A tryptophan near the target's C-terminus is the landmark of this binding site, with the starting nanobody's CDR3 loop gathered around its broad ring. The target is an aldehyde-activating protein from Rhodobacterales. All complexes here are computed models, and every binding outcome is predicted from them rather than measured.

Target sequence: MITLTGACLCGAVTFTHAAPEKLVRCNCAACRRYGALWAHGPLDAIRIRADGPLIRYTRADLDGPEDGGLVFVSCATCGVTTHWEPATPQGDAPYMAVNGALGEPDVQAALPLRHFDGAESWTFTD

Starting nanobody: QVQLVESGGGLVQVGGSLRLSCVVSGSIGKSYGIGWYRQAPGKRREMVADIDWFGEIYYAGSVKGRFTISRDNAKKTSYLQMNNVKPEDTGVYYCRLFYKRVYWGQGTQVTVSS

Predicted structure:
């Protein structure tokens, strides 16, 4: 069983993912700017601890009449993006993602890497 | 353009079975999330079962072992097979699609009677 732990640069925001299966590199406008390697999982497998202020960014480019956006969460002290979670007030979507690029290199190497074309086709390319 | 049409709701006896269907009309790609969420009177909407856009399946603990979610990608249809239903399963069941953004169906009523 692989556990993925990670932290922002200053350590104020940490996460543990108890059951990661893969890392995902997405090329959409948001993901490429954050430079993230997403480890998706169910909410009950992921724990976030924040001992400091956070920046929360709701995706304005997905603005619509329905609850459906994602909130990207970063440490307000050091600027590192640690995770995203669903933004919907009625959506208890069962999953979120942590930024696996913040994990230990040997754990990153042990997880399969998948590429997702979020910019155009919205499909895995591998 | 993208619309969700739920069907299969109705009255069912305790211990019985019911199958809900959600058909996606409109153009969507191969990778999409689709799931079932329910709202009982006086409660918040909650996840029942969901297949994410990676194909991973999630169940609420209260339905695990009794309900099965599936999808037919060719028909763009999700099914919720509800077995051994309990009074606590009563509520409006909503289909939720995640394809670039979230879409909700209008809901179908399920009522479990003694």

Numbering runs sequentially along each chain, without an antibody scheme. The landmark is target W122, met by binder F98, Y99 and K100. In CDR2, binder W53 lies among target W84, Y95, F116 and W122, while binder Y58 rests against target P42, P94 and Y95. Every mutation is made in the binder, and each trial is compared with the parent, the best design so far.

## Trial 1: Y58W

The predicted affinity of Y58W, set against the parent, comes out behind. Tyrosine covers target P42, P94 and Y95, whereas the variant cannot be placed reliably. Aromatic rings stack well on prolines, but tryptophan may be too bulky here. Y58 stays.

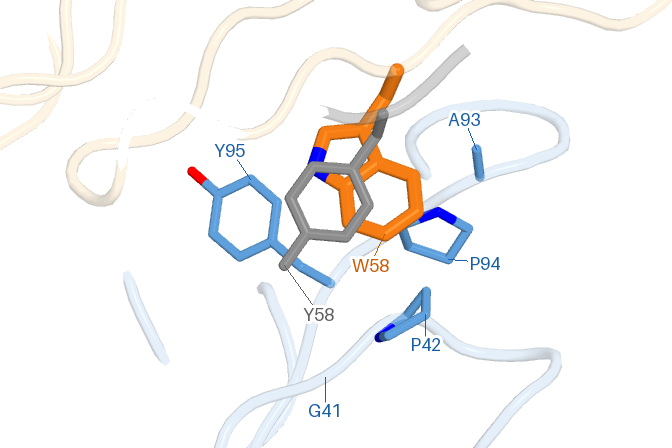
Y58W beside target P42, P94 and Y95, with the old side chain gray, the new one orange and target residues blue. Dashes in these pictures mark polar contacts in a single prediction; the description keeps to bonds found in a majority of the models.

## Trial 2: S31T

With S31T, predicted affinity improves. Both serine and threonine at this CDR1 position touch target F116, and the added methyl group plausibly fits more snugly against its ring. Although binder W53 loses its own contact with that ring, T31 is carried forward.

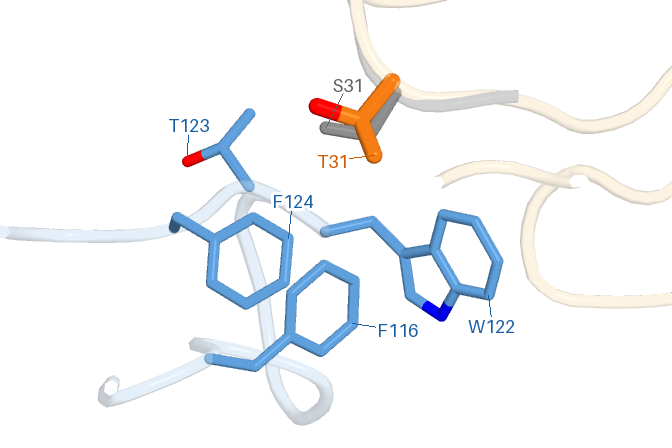
S31T near target F116, W122 and F124.

## Trial 3: F98N

The modeled grip of F98N neither tightens nor loosens. Phenylalanine leans on target W122, while the smaller, polar asparagine only grazes target Y95 and W122. The phenyl ring therefore seems to contribute little net benefit. The parent is unchanged.

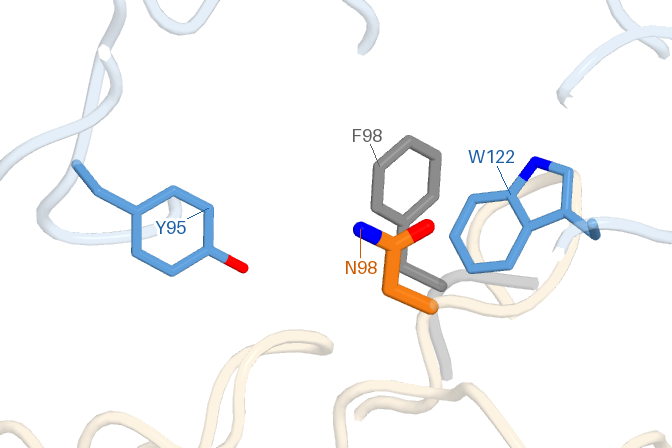
F98N beside target Y95 and W122.

## Trial 4: F98Y

As a result of F98Y, predicted affinity holds. Tyrosine preserves the aromatic contact with target W122, and binder W104 gains a hydrogen bond to target D67. A new bond need not help, since its partners must give up bonds to water. F98 stays.

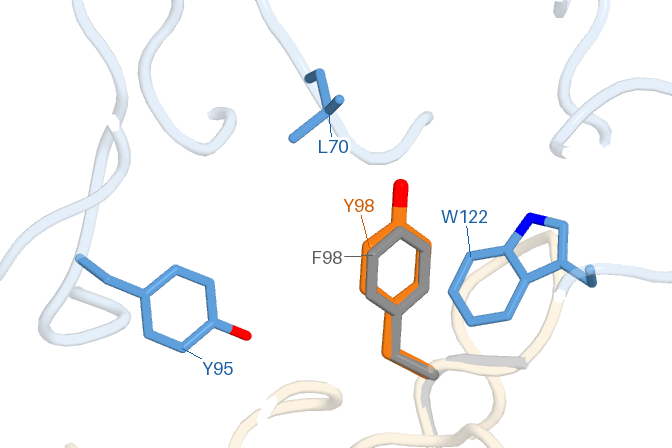
F98Y near target L70, Y95 and W122.

## Trial 5: T31I/W53P/F98D

T31I/W53P/F98D comes out far behind the parent in computed affinity. In the parent, T31 meets target F116, W53 meets target H40, W84, Y95 and W122, and F98 meets target W122. The variant has no dependable placement. Proline may distort CDR2, and aspartate may be costly to bury among aromatics, but the effects cannot be separated. None is kept.

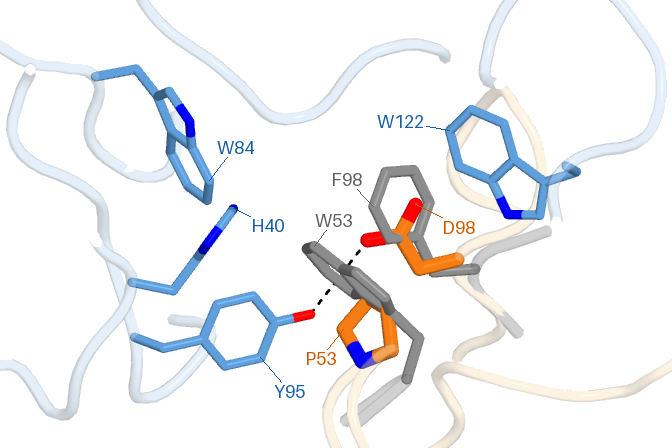
W53P and F98D among target H40, W84, Y95 and W122.

## Trial 6: K100F/V102A

Predicted affinity is severely compromised by K100F/V102A. Binder K100 lies along target W122 and hydrogen-bonds to the backbone of target E120, while binder V102 brushes target G68 and G69. How the variant would sit is uncertain. Phenylalanine cannot donate that hydrogen bond, a plausible cost, though the smaller alanine may also contribute. The parent stands.

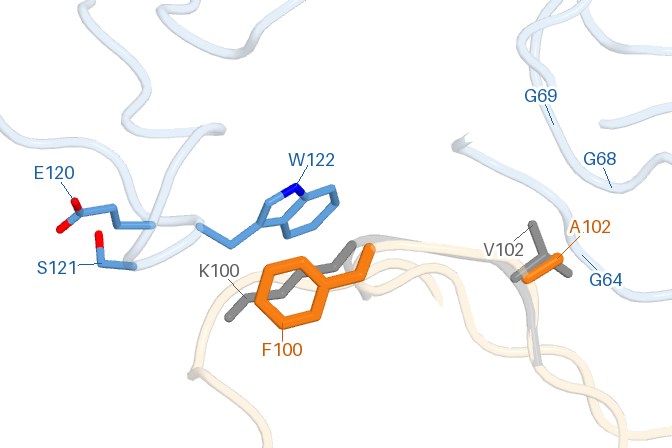
K100F/V102A laid onto the parent's pose, near target G68, G69, E120 and W122.

## Trial 7: Y58S

The predicted grip of Y58S loosens. Where tyrosine spans target P42, P94 and Y95, serine scarcely reaches Y95 and leaves the prolines behind. The lost nonpolar contact is the likely cause, and Y58 remains.

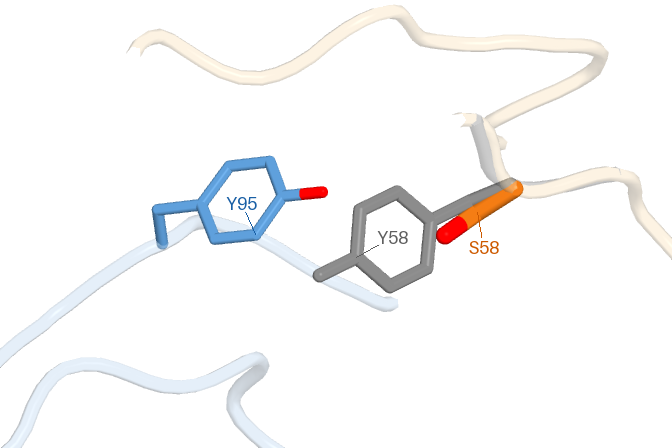
Y58S beside target Y95, with the parent laid onto the variant's pose.

## Trial 8: W53M/F98N

With W53M/F98N, expected affinity decreases sharply. The parent's W53 contacts target H40, W84, Y95 and W122, and its F98 contacts target W122; the variant finds no convincing arrangement. Since F98N alone is neutral, suspicion falls on W53M in this background, or on removing both rings together. The pair is dropped.

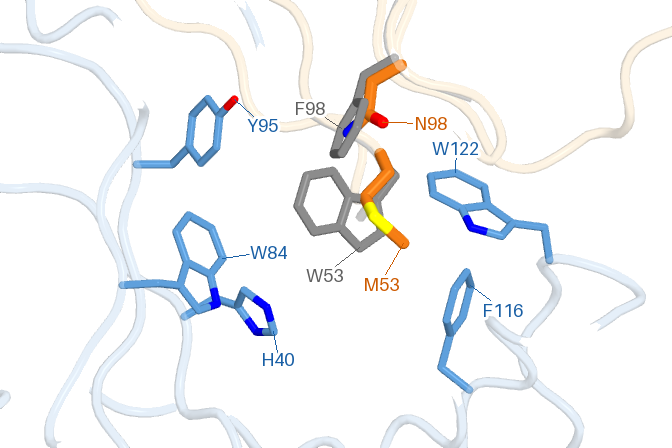
W53M/F98N among target H40, W84, Y95, F116 and W122.

## Trial 9: K30S/F98N

Set against the parent, K30S/F98N comes out ahead in predicted affinity. Neither lysine nor serine at binder position 30 touches the target consistently. Binder N98 again trades firm contact with target W122 for a light touch on Y95 and W122, and binder W53 regains target F116.

Comparison with F98N alone points to K30S as the helpful change, at least alongside N98, although direct contacts do not explain why. Both mutations enter the parent.

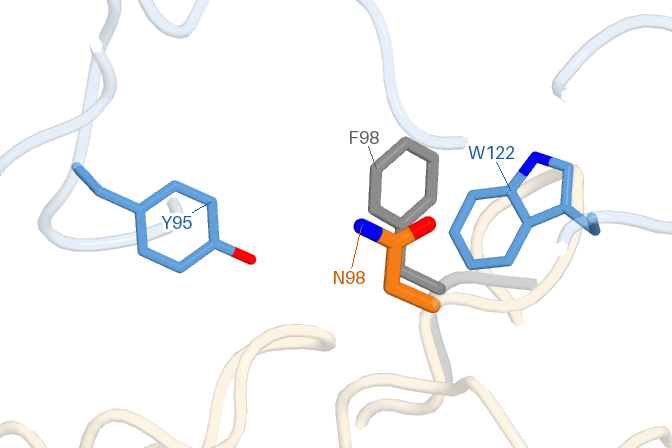
The F98N part of the pair, beside target Y95 and W122.

## Trial 10: Y58F

Computed affinity is compromised by Y58F. Phenylalanine retains the contacts with target P42, P94 and Y95, and binder W53 even picks up target W84. The side chain loses only its hydroxyl, and the contacts leave the decline unexplained. The parent keeps Y58.

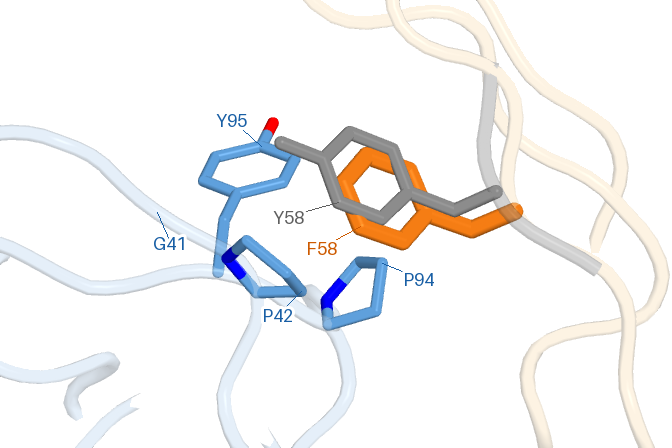
Y58F against target G41, P42, P94 and Y95.

## Trial 11: E56D/Y58N/Y99L

The modeled grip of E56D/Y58N/Y99L loosens greatly, and no trustworthy complex emerges. Binder E56 sits near the similarly negative target E21, and aspartate keeps that charge. The other mutations remove the rings resting on target P42, P94 and Y95 and on target W122. Those losses may explain the drop, but neither is isolated. All are discarded.

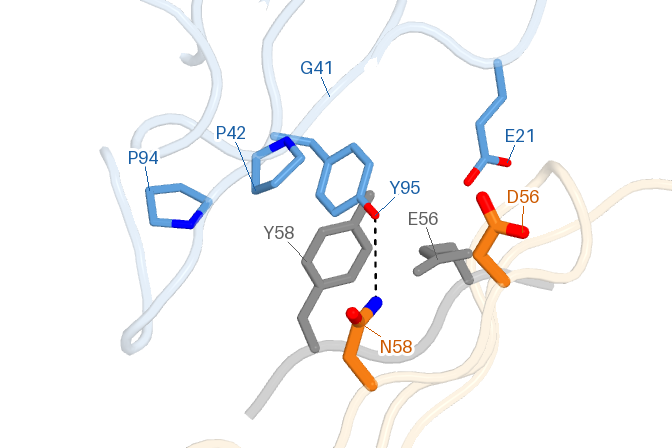
Y58N and E56D near target E21, P42, P94 and Y95.

## Trial 12: W53Y/E56P/Y58F

As a result of W53Y/E56P/Y58F, predicted affinity decreases steeply. The parent's W53 touches target F116 and W122, and its Y58 covers target P42, P94 and Y95; the variant's position is unresolved. Proline removes the charge near target E21 but may strain CDR2. The loss exceeds that of Y58F alone, suggesting that W53Y, E56P or both add to it. The parent is retained.

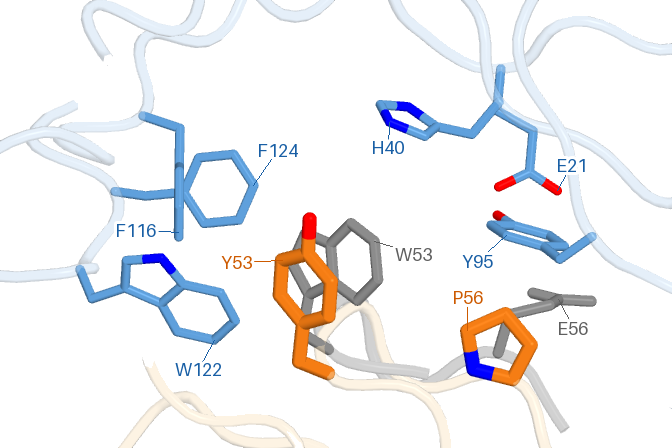
W53Y and E56P with target E21, Y95, F116 and W122.

## Trial 13: Y58M/R101V

The predicted affinity of Y58M/R101V falls far behind the parent's. Methionine keeps target P42 and Y95 but misses P94. Valine touches target L62 in place of arginine's salt bridge to target D67. Binder F54 also loses target F124, and binder K100 loses its hydrogen bond to target E120. The damage appears spread across the interface, and neither mutation is kept.

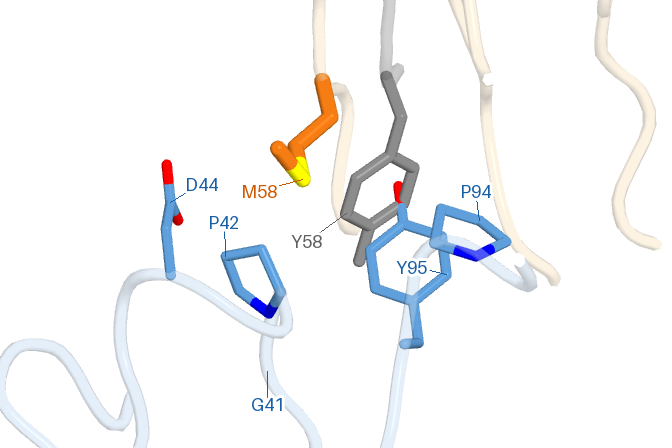
Y58M beside target P42, P94 and Y95.

## Trial 14: G33A/N98T

For G33A/N98T, modeled affinity is improved. Alanine skims target Y95, where glycine has no lasting contact, and threonine keeps only the faint touch on target W122. Elsewhere, binder D50 now presses against target Y95 and hydrogen-bonds to it, binder T31 reaches target F124, and binder W53 releases target F116. The pair may act indirectly, by letting neighbors settle better. Both are carried forward.

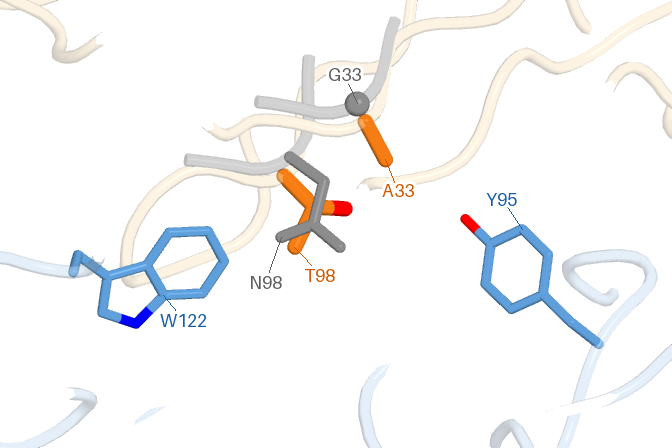
G33A/N98T near target Y95 and W122.

## Trial 15: W53M/Y58F/K100R

The predicted grip of W53M/Y58F/K100R tightens. Binder position 53 changes partners: tryptophan touches target W84 and Y95, whereas flexible methionine lies against target F116 and F124, whose rings suit its sulfur. Binder F58 keeps target P42, P94 and Y95. Arginine preserves lysine's contact with target W122 and its bond to the target E120 backbone, and binder V102 settles on target G68.

All three enter the parent, and none can take sole credit. W53M and Y58F both appear in earlier losing variants, so their effects may depend on the surrounding sequence.

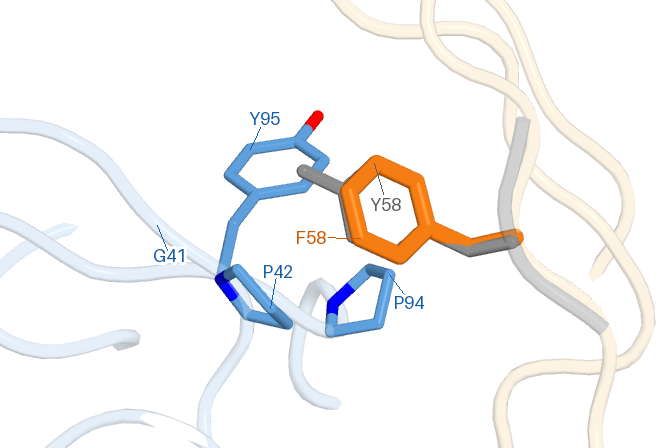
The Y58F mutation beside target G41, P42, P94 and Y95.

## Trial 16: F58M/Y99W

With F58M/Y99W, computed affinity decreases greatly, and the model gives no reliable binding geometry. Methionine removes the ring facing target P42, P94 and Y95, while tryptophan enlarges the one facing target W122. Lost stacking, crowding or both could be responsible. The parent stands.

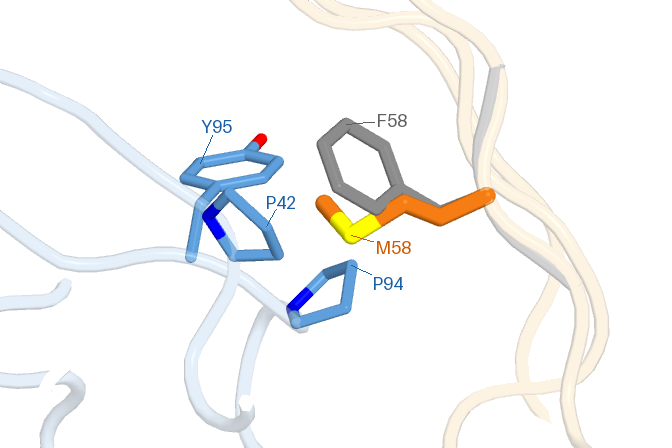
F58M laid onto the parent's pose, near target P42, P94 and Y95.

## The final design

The best design is the trial 15 variant, which carries K30S/S31T/G33A/W53M/Y58F/F98T/K100R. It is predicted to bind far better than the starting nanobody, and its interface is modeled with confidence.

Final sequence: QVQLVESGGGLVQVGGSLRLSCVVSGSIGSTYAIGWYRQAPGKRREMVADIDMFGEIFYAGSVKGRFTISRDNAKKTSYLQMNNVKPEDTGVYYCRLTYRRVYWGQGTQVTVSS

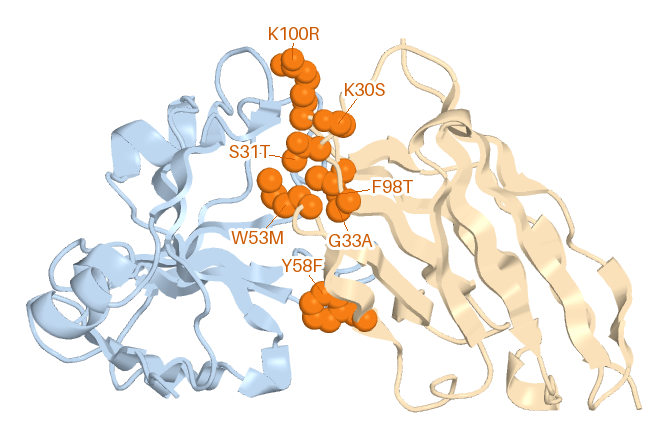
The whole final complex, with the target pale blue, the binder pale orange and side chains that differ from the start as orange spheres.

## What this target wants

The predictions favor a six-membered aromatic ring at binder position 58, against target P42, P94 and Y95. Tyrosine wins the direct comparison, though phenylalanine serves in the final combination. Target F116 and F124 suit the nonpolar surfaces of binder T31 and, in the final background, M53. Binder F54 covers target K22, V24, H40 and F124, and binder D50 hydrogen-bonds to target Y95, though neither is tested by mutation.

Around target W122, the favored designs keep binder Y99 and a long hydrogen-bond donor, lysine or arginine, at position 100 to reach the target E120 backbone. Binder position 98 needs no ring, and small side chains serve at 30, 33 and 98.

The predictions argue against tryptophan or nonaromatic residues at binder position 58. On weaker evidence, from combined mutations only, they also discourage proline in CDR2, aspartate at 98, replacing Y99, phenylalanine at 100, and removing the positive charge of R101 near the target's acidic loop.